Target, vacuolar protein sorting-associated protein 29 from Trichomonas vaginalis: MLVLIIGDMFIPYKAHEISQVFREKLGPNKIHQILCTGNVCVKEELDYLRTICNEIVVVRGELDDEGVSNIDQTVLTIGGFRVGLVSSVGILPPRDPAAYALKQRELDVDILIHGGTHKASAYVYDNHFYLDPGTATGAFTPLSPKPTPTFILLNVQGTTAVAYIYTLNEDGTIGVTKERFTKDE

Starting design, a 71-residue minibinder: DAERRLERALERKLDAARRQFGELESVEPRRGAYPHDDFDAIDLVVHVRVRRLDGTEFELELSAARRRRRR

Computed backbone of the complex, before any changes:
């Protein structure tokens, strides 16, 4: 099962579009579900995401227009995992691993997906998996004024998940890193 | 219109802070340009002081920014 984790697009308020290189990777009929951390920000871009996959969950970011999403967080079951999806504005202070661990405990999830940092990451801590897709457009934030564009593809098979972080390098090539998580019984 | 979007963004960040920490002790809004070489941004900034249950305190800076169009 292939899940796209994406967010902090900020179109059109901080960026014009997702790059063509990324759009070519995200063609239709490849992705089984989209989990979006918010900051889409307009309905037209939400409609674009629906062309990739109709099974989509979006949590509301700070600059999202009305009608994009009305939820700040949610819990899903994906394969053998409980998955928390939390808005880019939902966990404070940003970039604080202790804050993310507290949110994981609050939601009682195996995998916690959050945004707001504009720097993609995937790591295992205390037998839980933490995912941040960064910004799909390289949109600036005060804490990260020149971020690189990123998204995550999560491959879920039973109780094993592999997160692939896709980065758009300055030369137009795509870099890929990965992190594996297997849930203990 | 742009300014209203920034104010809404800041209010959403304040709401998230209130949900996570409860009542906020100090809120000091300011408005200013963010000093970045690569882009112009307009920012609304709020500093909040948070008191934890164990009596310790820390500050958060909550901000909302946008890019101005370059010429």
């Amino acid at each position: 099962m292939l899940v796209l984790i994406i967010g902090d697009m900020f179109i059109p308020y901080k960026a014009h579009e997702i790059s063509q290189v990324f759009r070519e990777k995200l063609g239709p009929n490849k992705i089984h579900q989209i989990l979006c951390t918010g900051n889409v920000c307009v309905k037209e871009e939400l409609d674009y995401l629906r062309t990739i996959c109709n099974e989509i969950v979006v949590v509301r970011g700070e600059l999202d227009d009305e009608g994009v999403s009305n939820i700040d967080q949610t819990v899903l079951t994906i394969g053998g995992f409980r998955v928390g999806l939390v808005s880019s504005v939902g966990i404070l202070p940003p970039r604080d691993p202790a804050a993310y661990a507290l949110k994981q405990r609050e939601l009682d999830v195996d995998i916690l997906i959050h945004g707001g940092t504009h720097k993609a990451s995937a790591y295992v801590y205390d037998n839980h998996f933490y995912l941040d897709p960064g910004t799909a457009t390289g949109a600036f934030t005060p804490l990260s004024p020149k971020p690189t564009p990123t998204f995550i593809l999560l491959n879920v098979q039973g109780t094993t998940a592999v997160a692939y972080i896709y980065t758009l390098n300055e030369d137009g090539t795509i870099g890929v890193t990965k992190e594996r998580f297997t849930k203990d019984e | 219109d742009a300014e209203r979007r920034l104010e809404r963004a800041l209010e959403r960040k304040l709401d998230a802070a209130r949900r996570q920490f409860g009542e906020l002790e100090s809120v000091e809004p300011r408005r200013g340009a963010y000093p970045h070489d690569d882009f112009d941004a307009i920012d609304l900034v709020v500093h909040v002081r948070v008191r934890r249950l164990d009596g310790t305190e820390f500050e958060l800076e909550l901000s909302a920014a946008r890019r101005r169009r370059r010429r």

The site consisted mostly of target loops, around Y13, E62, L92 and P142. The binder's helix lay along target Y13, R60 to D65, V89 and L92, while its strands and a loop reached target L92, P142 and K146. All structures and binding outcomes here were predicted by computation, and none was measured in an assay. Residues belong to the binder unless labelled as the target's.

## Candidate 1

The mutations were K to R at position 13 and F to M at position 21, helix residues resting on target V89 and L92, respectively. Predicted affinity was probably lower. Both replacements kept those contacts, but Q20 lost its hydrogen bond to the target L92 backbone, and D38 traded a salt bridge with target K146 for a hydrogen bond to target H16. These shifts may have cost more than they returned.

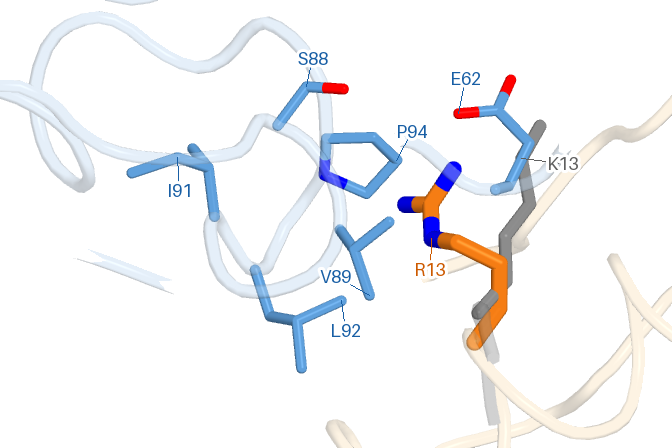
K to R at position 13 near target E62 and V89, with the old side chain gray, the new one orange and target residues blue. Throughout, dashed lines are the polar contacts of just the one model drawn; the discussion ignores those that don't recur across predictions.

## Candidate 2

R to E at position 12 reversed a charge in the helix. The arginine had hydrogen-bonded to the backbone of target G61, E62 and D64, despite the like charge of target R60 nearby. The candidate scored far below the parent sequence, and no reliable binding pose emerged. Glutamate cannot donate those hydrogen bonds, and this acidic loop likely repelled it.

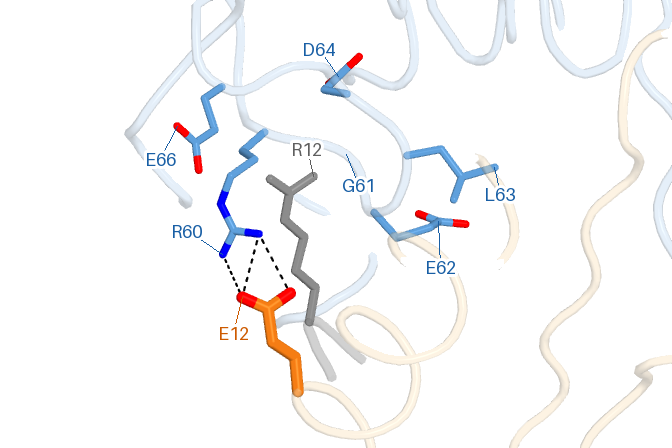
R to E at position 12, beside target R60 to D64.

## Candidate 3

Three mutations came together: A to L at position 9, K to E at position 13 and R to D at position 67. A9 had packed against target E62 and L63, K13 against target V89, and R67 had grazed target Y13. Predicted affinity was far lower, with no dependable pose. Crowding at position 9 or repulsion between E13 and target E62 were plausible but untested causes.

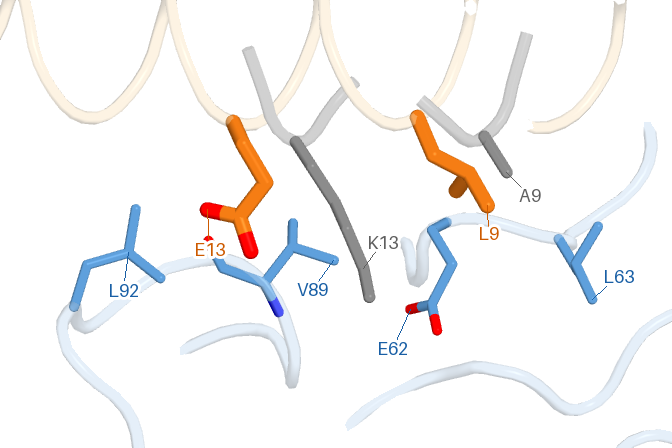
K to E at position 13 and A to L at position 9, overlaid on the parent's pose near target E62, L63 and V89.

## Candidate 4

A to D at position 16 and A to R at position 65 replaced alanines that had brushed target V89 and L92, and target K14, respectively. This pair scored far below the parent sequence and could not be placed with confidence. A charge against the two nonpolar residues may have been costly, though the arginine could also have contributed.

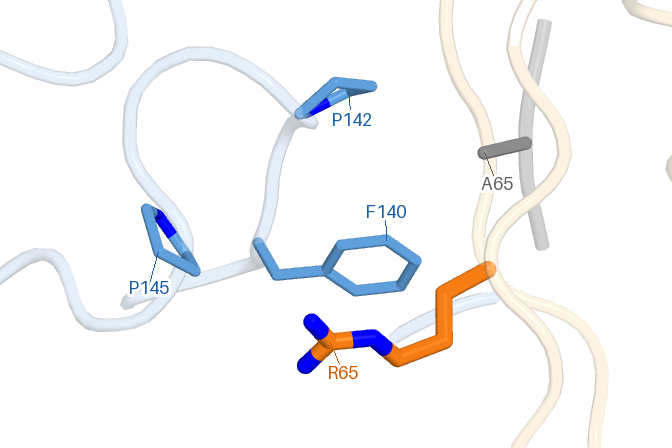
A to R at position 65, overlaid on the parent's pose near target F140, P142 and P145.

## Candidate 5

The mutations were R to M at position 5, Q to R at position 20 and Y to L at position 34. R5 had leaned on target Y13, Q20 had hydrogen-bonded to the target L92 backbone, and Y34 had touched target P142. Predicted affinity was much lower. With three contacts altered and the pose uncertain, no single cause could be assigned.

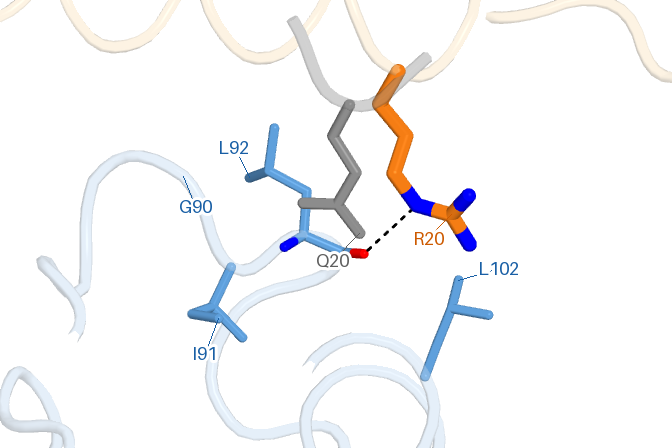
Q to R at position 20, near target G90, I91 and L92.

## Candidate 6

L to V at position 62 shortened a third-strand residue with no lasting target contact. The candidate scored above the parent sequence and replaced it. V62 made no steady contact either, but E61 gained a salt bridge with target R95 as D38 lost its own with target K146. Valine favors strands, so the benefit may have been indirect.

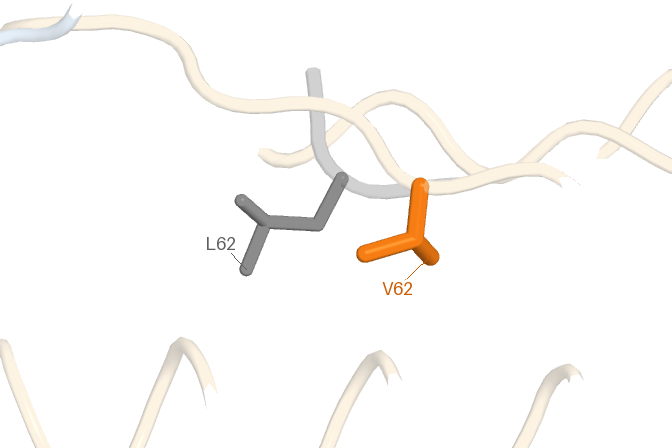
L to V at position 62, with no target residue close enough to show.

## Candidate 7

This candidate combined F to L at position 39, T to S at position 56 and R to P at position 67. The loop residue F39 had covered target Y13 to H16, T56 had no steady partner, and R67 had skimmed target P12 and H16. Predicted affinity was lower. None of the replacements held a target contact, and H36 left target F140. Losing the ring's packing with nothing in exchange may have mattered.

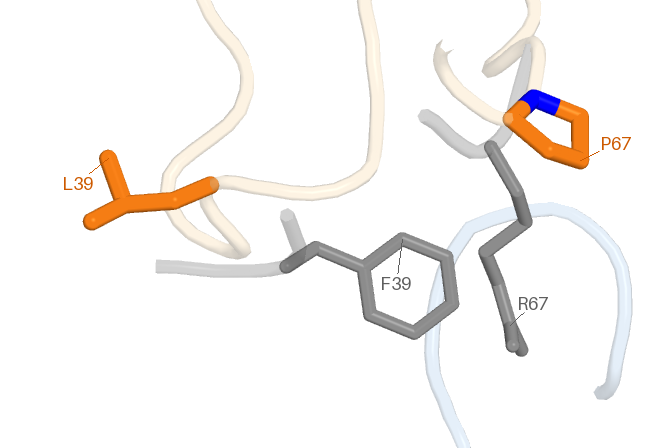
F to L at position 39 and R to P at position 67, with no target residue in range.

## Candidate 8

E to D at position 61 and A to I at position 64 both fell in the third strand. E61 had paired with target R95 and touched target P142, while A64 had scarcely reached target K14. Predicted affinity was higher, and this became the parent sequence.

D61 kept both contacts, and I64 packed against target Y13 and L63. R5 took over the salt bridge to target D65 from R8, and K13 formed one with target E62. The added nonpolar packing was a likely benefit, although neither mutation was tested alone.

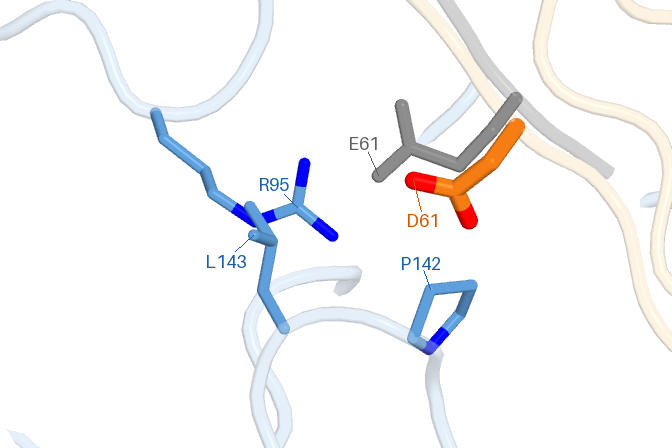
E to D at position 61, beside target R95, P142 and L143.

## Candidate 9

The mutations were R to V at position 12, D to L at position 61 and A to P at position 65. R12 had bonded to the acidic loop's backbone, D61 had paired with target R95, and A65 had shared a backbone hydrogen bond with target Y13. The result scored below the parent sequence. All three replacements packed against the target, but those polar interactions disappeared, and packing apparently did not compensate.

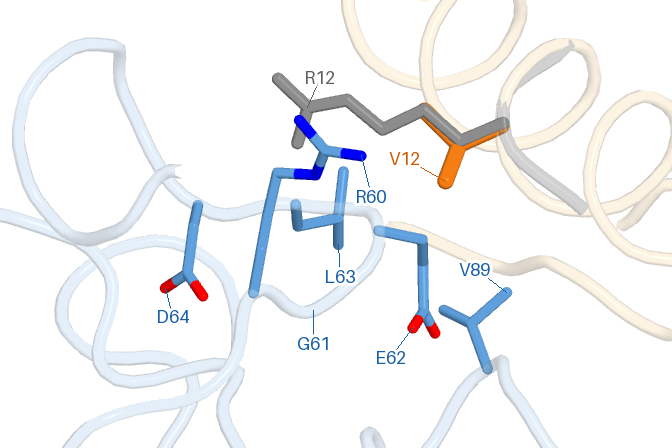
R to V at position 12, near target R60 to D64 and V89.

## Candidate 10

D to L at position 43 came with F to Y at position 58 and D to H at position 61. D43 had touched target F140, F58 target P93 and P94, and D61 target R95 and P142. Predicted affinity was about unchanged. L43 stayed on target F140, Y58 shifted toward target L92, and H61 exchanged the salt bridge for packing on target L143, suggesting that the bridge was dispensable.

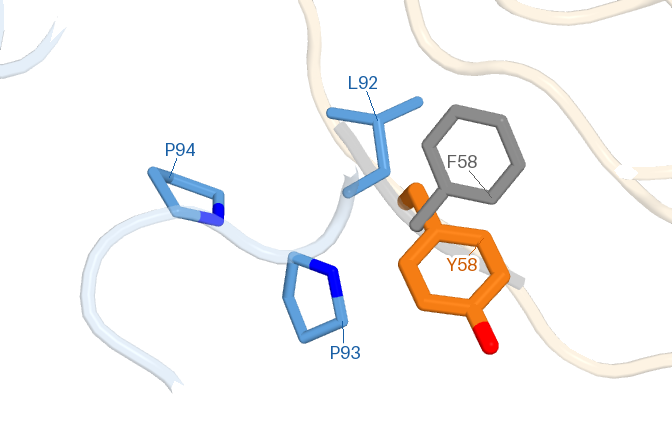
F to Y at position 58, beside target L92, P93 and P94.

## Candidate 11

D to Q at position 38 neutralized a loop residue that by then had no steady target contact. It scored level with the parent sequence. Q38 hydrogen-bonded to the target G138 backbone, but a bond from an exposed loop may have done little more than replace one to water.

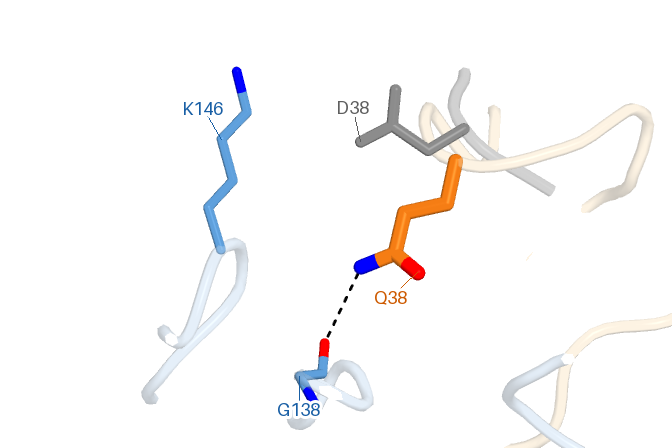
D to Q at position 38, near target G138 and K146.

## Candidate 12

The mutations were A to V at position 16, Q to E at position 20 and D to A at position 43. The old residues had contacted target V89, the target L92 backbone and target F140, respectively. Predicted affinity hardly moved. V16 extended its packing to target G90 and L92, and A43 stayed on target F140. E20 lost the hydrogen bond and sat near the like-charged target E106, so gains and losses may have cancelled.

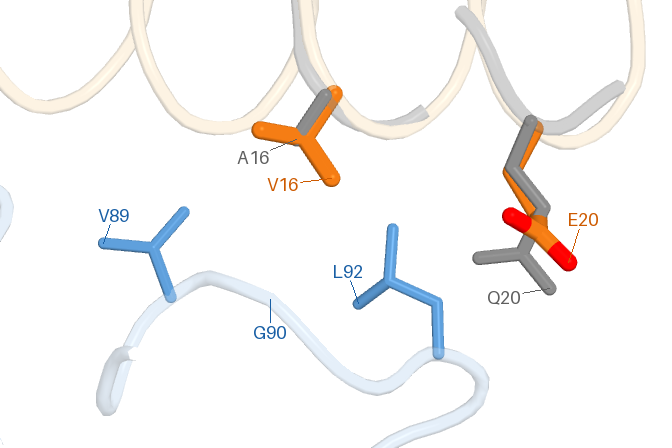
A to V at position 16 and Q to E at position 20, near target V89, G90 and L92.

## Candidate 13

G to T at position 32 accompanied F to L at position 39 and D to V at position 43. G32 had no steady partner, F39 had lain on target K14 to H16, and D43 on target F140. Scoring above the parent sequence, this candidate took its place.

T32 stayed clear of the target, while L39, V43, H36 and A65 all packed against target F140. Unlike in candidate 7, L39 had found a partner. A more nonpolar setting for the target's ring may have helped, but the credit belonged to the set.

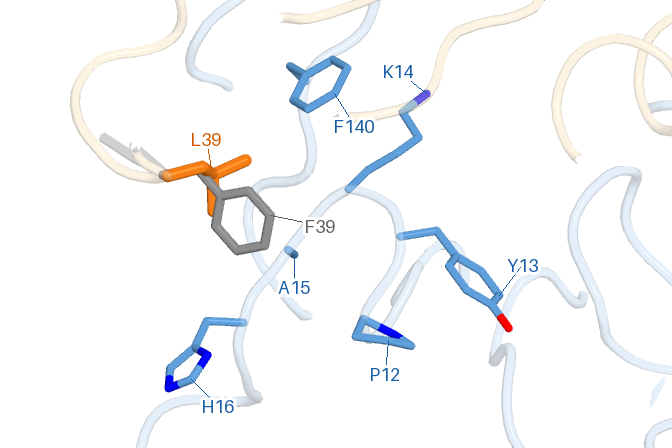
F to L at position 39, near target Y13 to H16 and F140.

## Candidate 14

A to V at position 16 was paired with I to W at position 64. A16 had rested on target V89, and I64 on target Y13 and L63. Predicted affinity was far lower. V16 again spread to target G90 and L92, and W64 kept the isoleucine's partners, so the contacts did not explain the drop. Since V16 had been tolerated in candidate 12, the bulky tryptophan was the likelier cause.

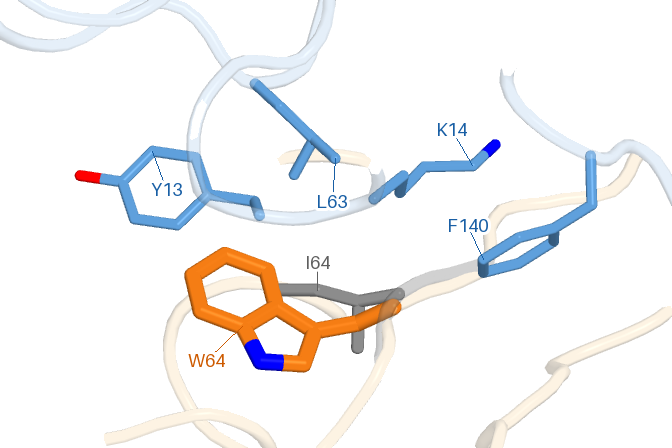
I to W at position 64, beside target Y13 and L63.

## Candidate 15

A to Y at position 65 enlarged a residue that bonded to the target Y13 backbone and touched target F140. The candidate scored about even with the parent sequence. Y65 kept both interactions and reached target K14, but H36 and L39 left target F140, perhaps offsetting the gain.

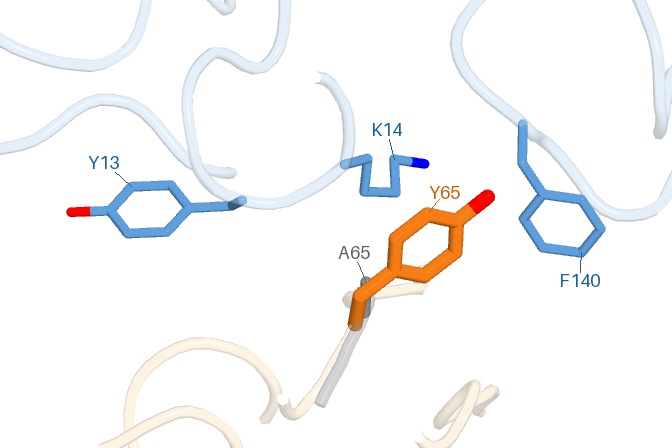
A to Y at position 65, near target Y13, K14 and F140.

## Candidate 16

The mutations were H to F at position 47, which had packed against target P142, and R to P at position 67, which had hydrogen-bonded to the target P12 backbone. Predicted affinity stayed much the same. F47 kept its contact and P67 made no steady one, suggesting that the arginine's bond was not essential.

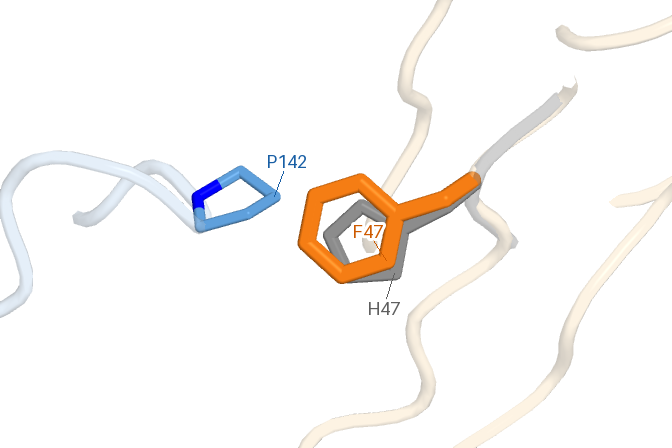
H to F at position 47, beside target P142.

## Candidate 17

R to N at position 12 came with H to I at position 36 and V to F at position 43. R12 had bonded to the acidic loop's backbone, and the other two had touched target F140. This candidate scored below the parent sequence. N12 only grazed the target, and F43 reached target K14 and F140 while I36, L39 and A65 lost contact with that ring. Asparagine was likely too short to replace arginine, though the rearranged packing could also have hurt.

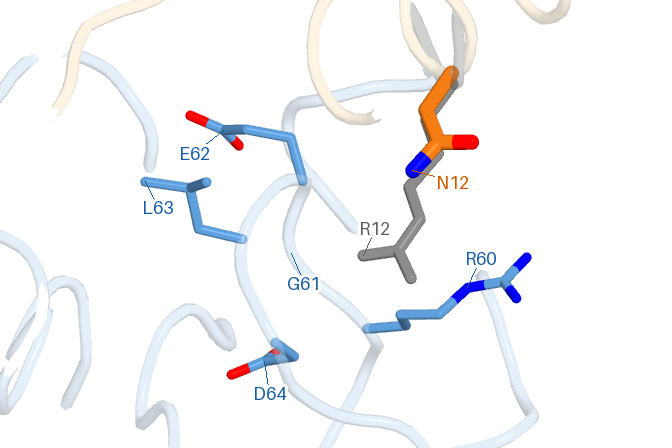
R to N at position 12, beside target R60 to D64.

## What the predictions favored

Candidate 13 was the best overall, with a confidently modelled interface and far higher predicted affinity than the start. It carried T32, L39, V43, D61, V62 and I64.

Final sequence: DAERRLERALERKLDAARRQFGELESVEPRRTAYPHDDLDAIVLVVHVRVRRLDGTEFELDVSIARRRRRR

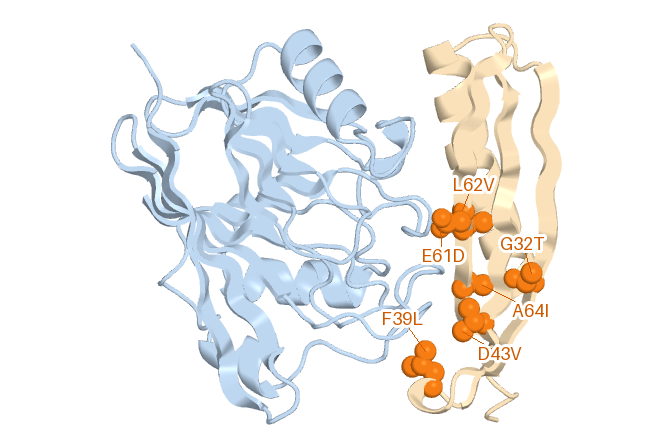
The final complex, with the target pale blue, the binder pale orange and side chains that differ from the start as orange spheres.

The predictions favored a long hydrogen-bond donor at position 12, facing the backbone of target G61, E62 and D64. Every candidate lacking that arginine scored lower, though only the glutamate was tested alone. Positively charged R5 and K13 complemented target D65 and E62, and small nonpolar residues at positions 9 and 16 suited target L63 and V89.

On the sheet, they favored a medium-sized nonpolar residue at position 64 against target Y13 and L63, strand-forming valine at position 62, and a backbone hydrogen bond from position 65 to target Y13. H36 and the aliphatic L39 and V43 surrounded target F140, while positions 38, 47, 58, 61 and 67 appeared more tolerant.

The clearest thing to avoid was an acid at position 12. On the weaker evidence of combined mutations, the predictions also disfavored acids at positions 13 and 16, tryptophan at position 64 and proline at position 65.